Biochemist: The target is a DUF4157 domain-containing protein from Acidimicrobiia.

Target sequence: MSTLPRRRRLTDDERESFTHINPLLMDRVRLIRTNLLPPAAHGMTLGPWVLLRGDRIGQERTELIAHELVHVQQFVTMGSRRFVATYVAEYLRNLFKMRSHRAAYLAISLEEEARRLASEWRAAERHKAHETG

Starting minibinder: SKISSLFSKYLRMKSRITRLLVEEIEEILEEEDEEDAEELLEDLEGGVGVAPSPPFDDDDDGGGDDEDIIMMLYFLAWFAAVADAVAAVVRRRA

Modelled complex:
């Protein structure tokens, strides 16, 4: 009888939890279930849409969601032209220097920021849970 | 040639991804109310912010230059396909 939703908004708990994200963005965000993702990707940001592999949409307050929300915020802050130009230019430069797709991707400054902020958020969540238990 | 073959594969992949993305975006918009769909479309029209999240625990260096070139083309094909799909959806709803 369990069904996963095709899409959902951020829950109230998620809005309160994701303190690393400007709250004015929360209403615009949609989490969307899809299997149409780049290879090896577990999620993807497309404007205000956070696309998630099928089993991920039912999981709340995940580090993956925290990561993708940083990309939503980066997109809004920088504008789409600057975001895409920075992202692609760094990827190509890194690819030339490192000769590895994965290394080039991971070294993109926008990806490093998203990983760092999501990790810091997750660490804060674990600490908060410990304090309340 | 190897380059011509790779480019042909890139174009086929881009075309397929574009068609699938158009279908996916249209289904998503159909399930929203009109006001929310219009707002989402306006955000997408502003440009494409694509940021995939790969798995964490893959330490393997991607092998030789040919594999990296293919992954580069695929990664860039995805960016191009998203842009094409968004433009197509916007045009169809104009």
């Amino acid at each position: 009888m369990s069904t996963l939703p095709r899409r959902r908004r951020l829950t109230d708990d998620e809005r309160e939890s994701f303190t690393h994200i400007n709250p004015l963005l929360m209403d615009r965000v949609r989490l969307i279930r899809t299997n149409l993702l780049p290879p090896a990707a577990h999620g993807m940001t497309l404007g205000p849409w956070v696309l998630l592999r099928g089993d991920r949409i039912g999981q709340e307050r995940t580090e993956l969601i925290a990561h993708e929300l940083v990309h939503v915020q980066q997109f809004v802050t920088m504008g789409s032209r600057r975001f895409v130009a920075t992202y692609v230019a760094e990827y190509l430069r890194n690819l030339f220097k490192m000769r590895s797709h994965r290394a080039a991707y991971l070294a993109i400054s926008l990806e490093e920021e998203a990983r760092r902020l999501a990790s810091e958020w997750r660490a804060a969540e674990r600490h908060k849970a410990h304090e309340t238990g | 040639s190897k380059i011509s073959s790779l480019f042909s594969k890139y174009l086929r992949m881009k075309s397929r991804i574009t068609r699938l993305l158009v279908e996916e975006i249209e289904e998503i918009l159909e399930e929203e109310d009109e006001e929310d769909a219009e707002e989402l479309l306006e955000d997408l029209e502003g440009g494409v912010g694509v940021a995939p999240s790969p798995p964490f625990d893959d330490d393997d260096d991607g092998g030789g230059d040919d594999e990296d070139i293919i992954m580069m083309l695929y990664f860039l094909a995805w960016f191009a396909a998203v842009a094409d799909a968004v433009a197509a959806v916007v045009r169809r709803r104009a």

Structural biologist: Every structure and change in binding here is a prediction, not a measurement.

Biochemist: The first variant swaps L29Y, D36L and L44M in the binder. The old leucines lie against the target's W49, L44 also touches its L46, and D36 pairs with its R9. What happens?

Structural biologist: The predicted effect is negative. L36 reaches the target's R30 and W49, but Y29 and M44 find no steady partner. Losing leucine packing and a salt bridge probably outweighs that gain.

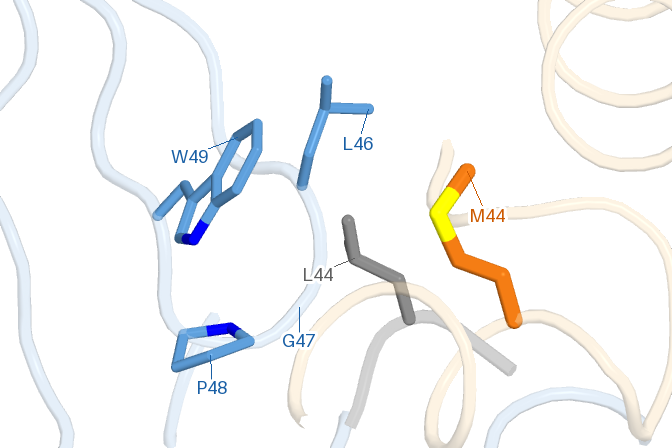
Binder swap L44M near target L46 and W49, with the old side chain gray, the new one orange and target residues blue. In every panel, a dashed line is a polar contact in that particular model; the description keeps to bonds found in a majority of the models.

Biochemist: What about E24A, P55K and M72L? E24 bonds with the target's R6 and T34, P55 touches its A40 and H42, and M72 its L95.

Structural biologist: They are expected to hurt. A24 loses its partners, L72 shifts to the target's Y91, and K55 bonds backbone to backbone with its A40. Emptying position 24 may be costly, as may adding lysine near an arginine-rich target.

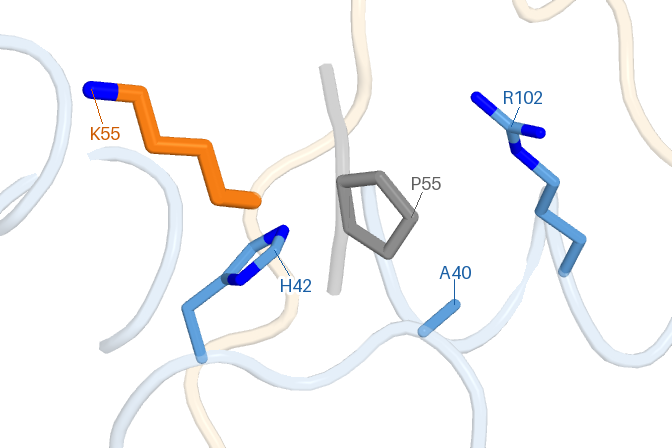
Swap P55K beside target A40, H42 and R102.

Biochemist: Take I28V and G46D. I28 rests on the target's I32 and W49, while G46 grazes its S80.

Structural biologist: Predicted binding is essentially unchanged, so the start remains the template. V28 keeps both partners and adds the target's R7, and D46 makes a backbone hydrogen bond to its S80. Valine seems to cover much the same patch.

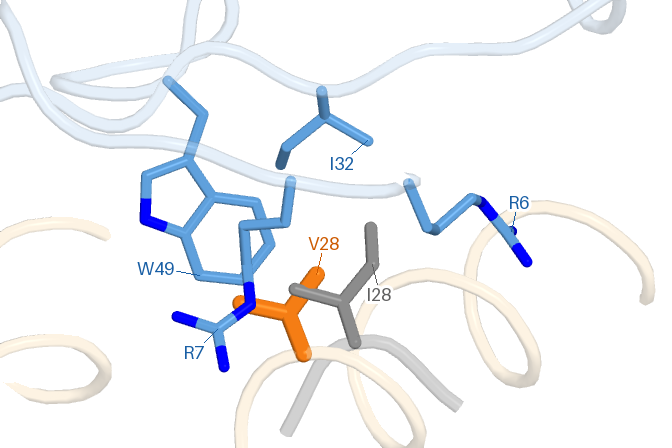
Swap I28V among target R7, I32 and W49.

Biochemist: And E31L, P52I and D57S? E31 forms a salt bridge with the target's R7, P52 contacts its P38 and Y105, and D57 brushes its R102.

Structural biologist: This variant is predicted to stabilize the complex and becomes the template. L31 lies along the target's R6 and R7, I52 spans its P38 and M44, and S57 has no lasting contact. Extra nonpolar packing may explain it, though no swap is isolated.

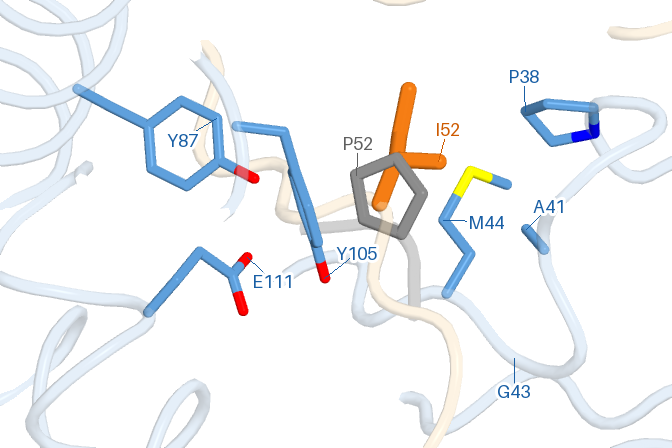
Swap P52I near target P38, M44 and Y105.

Biochemist: Now L40E and P55D. L40 sits against the target's W49, and P55 against its H42.

Structural biologist: The predicted effect is positive, and both join the template. E40 forms salt bridges with the target's R7 and R30 and a hydrogen bond with its W49. D55 hydrogen-bonds to the target's H42 and A40 backbone. Acids plausibly suit these basic and polar neighbors.

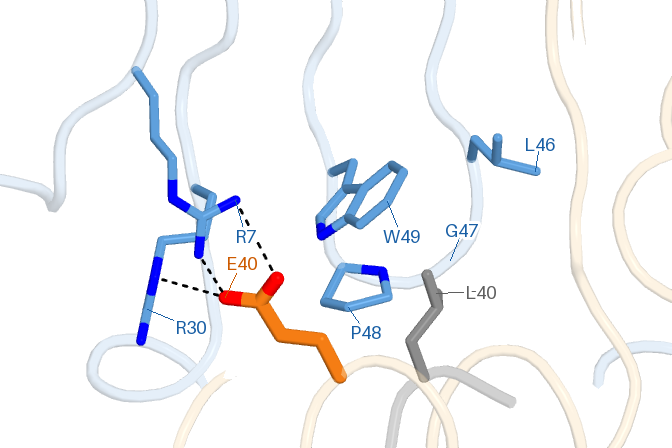
Swap L40E beside target R7, R30 and W49.

Biochemist: How do L21F and D55E fare? L21 touches the target's L36, and D55 has those bonds to its H42 and A40.

Structural biologist: The prediction is neutral, and the template stays. F21 extends to the target's M44, L46 and L51, while E55 keeps the backbone bond but loses its H42. Gain and loss may cancel.

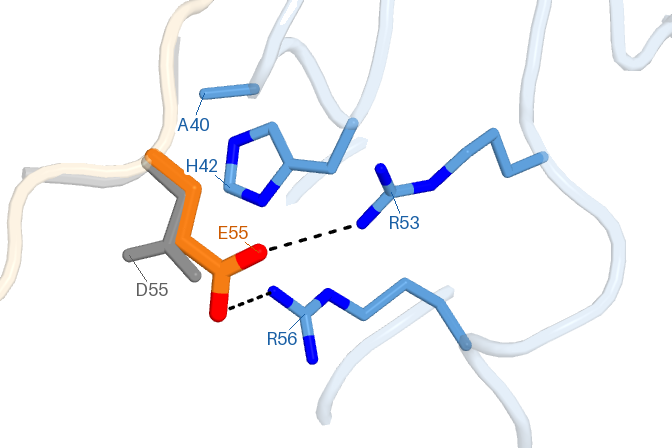
Swap D55E near target A40, H42 and R56.

Biochemist: Consider G47A and V82I. The G47 backbone bonds to the target's S80, and V82 meets its L46.

Structural biologist: They are expected neither to help nor to hurt, so neither is kept. A47 loses that bond, and I82 adds the target's M44. Perhaps these small changes offset each other.

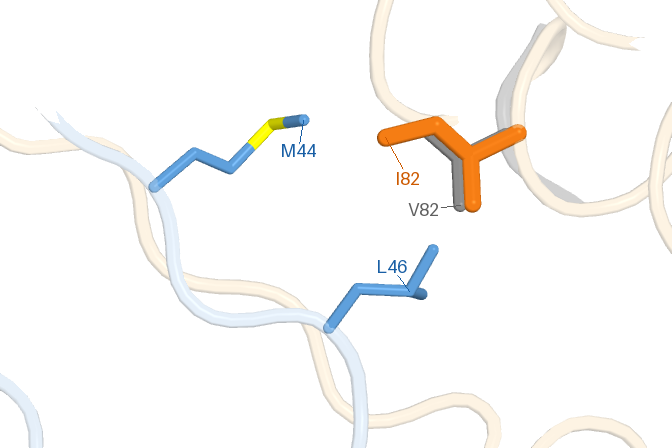
Swap V82I against target M44 and L46.

Biochemist: What of A51L and L76V? A51 pairs its backbone with the target's T45 and nestles against its H71, F83 and Y87. L76 touches its L92.

Structural biologist: The pair is predicted to destabilize the complex. L51 only skims the target's T45, V76 loses contact, and the binder's G49 loses its backbone bonds. Leucine is probably too large for alanine's niche, and valine may be too short at 76.

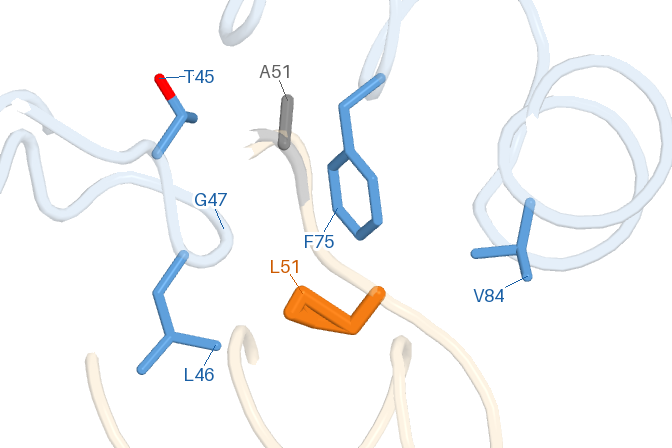
Swap A51L near target T45, F75 and V84, with the old binder laid onto the new pose.

Biochemist: Then I25M and W78R? I25 leans on the target's W49, and W78 covers its L36, L37, P38 and M44.

Structural biologist: The predicted effect is strongly negative. No reliable bound arrangement emerges, so new contacts cannot be assigned. I suspect the charge placed on tryptophan's nonpolar patch, though I25M could contribute.

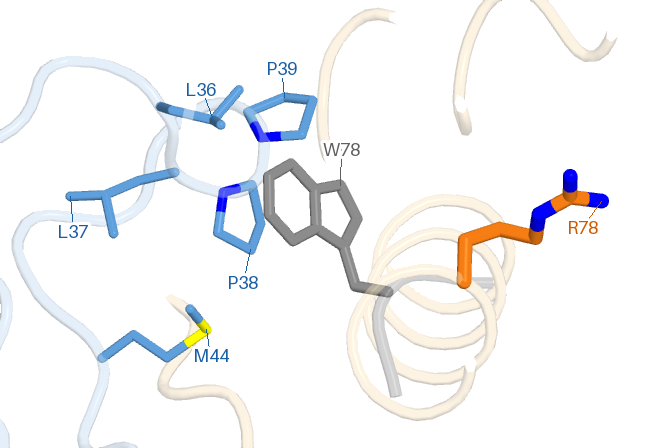
Swap W78R near target L36, L37, P38 and M44, with the variant laid onto the earlier design's pose.

Biochemist: Suppose we combine I52P, F56P and W78Y. I52 packs against the target's P38 and M44, F56 against its H101, R102 and Y105, and W78 covers that same patch.

Structural biologist: That is expected to hurt. P52 retains its partners, but P56 hardly reaches the target's R102, and Y78 trades packing on its L36 for a hydrogen bond to that backbone. Reduced aromatic coverage is a likely cause.

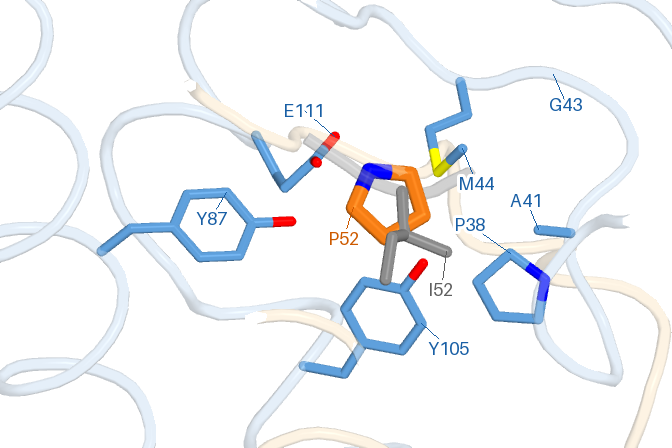
Swap I52P among target P38, M44, Y87 and Y105.

Biochemist: How about E24N, D68E and F75Y? E24 contacts the target's R6, T34 and L36, and D68 its S100 and H101. The binder's F75 sits among the target's Y87, Y91, H101 and Y105.

Structural biologist: The predicted effect is negative. N24 keeps only the target's L36, while E68 behaves like the aspartate. Y75 hydrogen-bonds to the target's Y87 but leaves its Y105. The hydroxyl may disturb the ring's fit, and position 24 again loses contacts without replacement.

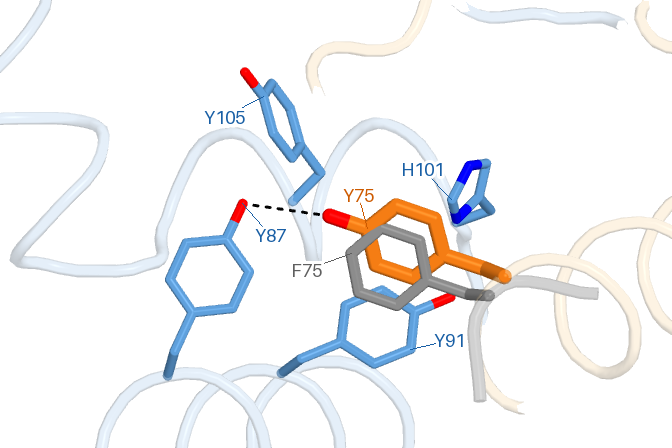
Swap F75Y among target Y87, Y91, H101 and Y105.

Biochemist: And E27Q with S53A? E27 forms a salt bridge with the target's R6. S53 bonds to its E68 and pairs with its H42 and G43 backbone.

Structural biologist: Little change in binding is predicted, and the template stands. Q27 still hydrogen-bonds to the target's R6. A53 loses the side-chain bond but keeps the strand pairing, which apparently matters more.

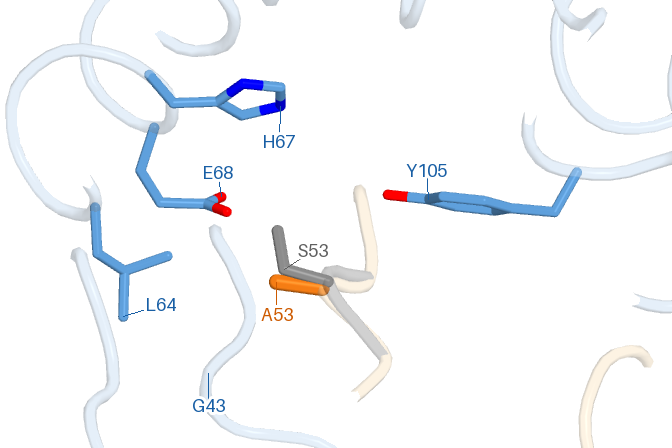
Swap S53A near target G43, H67 and E68.

Biochemist: What do L31M and V82A do? L31 lies along the target's R6 and R7, and V82 touches its L46.

Structural biologist: Their predicted effect is negligible, so neither carries forward. M31 keeps both arginines, while A82 makes only glancing contact. With isoleucine also tolerated, position 82 seems to contribute little.

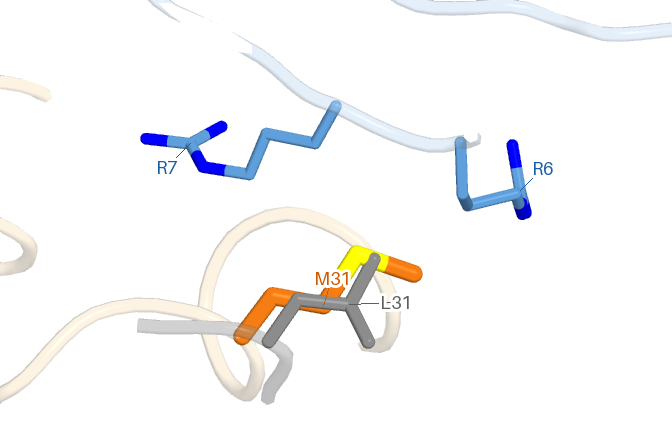
Swap L31M beside target R6 and R7.

Biochemist: Take L21Q and F75N. L21 touches the target's L36, and the binder's F75 fills that aromatic cluster.

Structural biologist: They are predicted to destabilize the complex severely. Q21 still touches the target's L36 and bonds to its backbone, and N75 hydrogen-bonds to its Y91 and H101. Such bonds probably cannot replace a buried ring, although both swaps remove nonpolar surface.

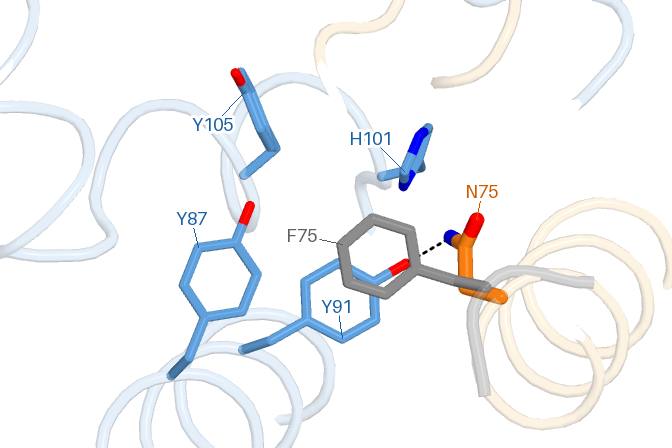
Swap F75N among target Y87, Y91, H101 and Y105.

Biochemist: What about E24F and P54L? E24 contacts the target's R6, T34 and L36, and P54 rests on its Y105.

Structural biologist: These are expected to help, and both enter the template. F24 spreads over the target's I32, T34, L36, W49 and L51, while L54 adds its A40 and A41 and a backbone bond to its Y105. Unlike alanine or asparagine, phenylalanine may repay the lost salt bridge with broad packing, though L54 could share the credit.

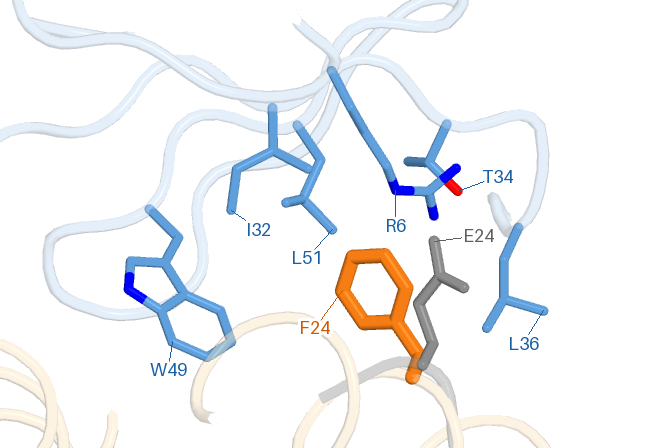
Swap E24F against target I32, T34, L36, W49 and L51.

Biochemist: And I28V, L29A and G49A? I28 touches the target's I32 and W49, L29 its W49, and the G49 backbone bonds to its G47 and S80.

Structural biologist: The predicted effect is heavily negative. V28 keeps its partners, but A29 loses contact. A49 presses against the target's F75, S80 and F83 and loses the S80 bond. Since I28V appeared in a neutral variant, I suspect lost leucine packing or crowding at the glycine.

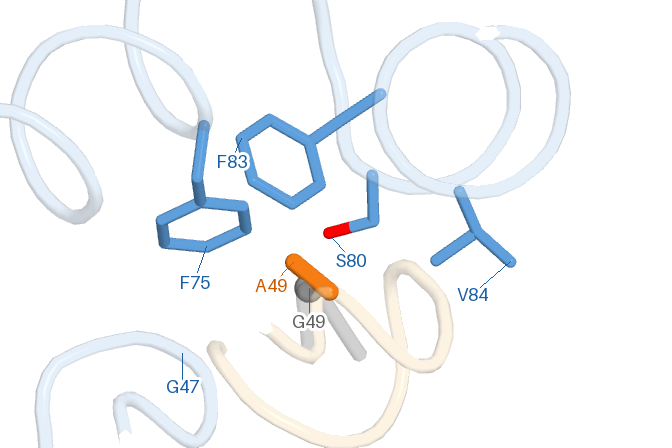
Swap G49A near target G47, F75, S80 and F83.

Biochemist: Which design comes out best overall?

Structural biologist: The template carrying E24F, E31L, L40E, P52I, P54L, P55D and D57S. It has a confidently modelled interface and is predicted to bind far better than the start.

Final sequence: SKISSLFSKYLRMKSRITRLLVEFIEEILELEDEEDAEEELEDLEGGVGVAISLDFSDDDDGGGDDEDIIMMLYFLAWFAAVADAVAAVVRRRA

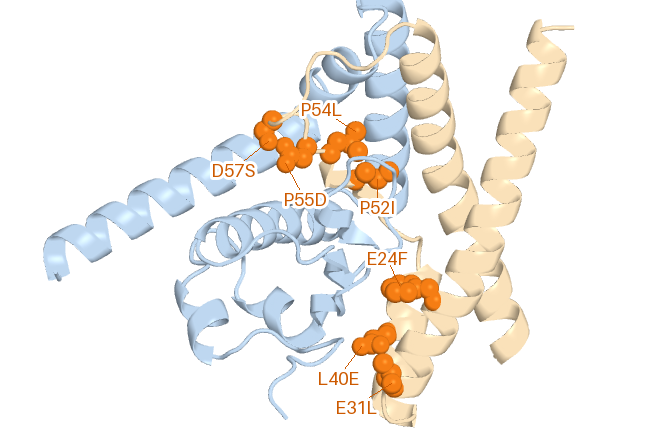
The whole final complex, with target pale blue, binder pale orange and side chains that differ from the start as orange spheres.

Biochemist: So what does this target want from a binder?

Structural biologist: The predictions favor nonpolar coverage flanked by acids. On the binder's first helix, that means phenylalanine at 24 and aliphatic side chains at 25, 28 and 29, around the target's I32 and W49. The third helix supplies F75 for the target's tyrosine cluster and W78 for its L36 to P38 loop.

Between them, the binder's strand pairs with the target's backbone, with small residues at 49 and 51, larger nonpolar ones at 52 and 54, and an aromatic at 56. The binder's E40 and D55 complement the target's R30, H42 and R56. Positions 27, 53 and 82 look tolerant.

Since the swaps come in groups, individual roles remain inferences. The predictions argue against polar replacements at 75 or 78, added bulk at 49 or 51, lysine at 55, losing the leucine at 29, and removing a salt bridge at 24 without supplying packing in its place.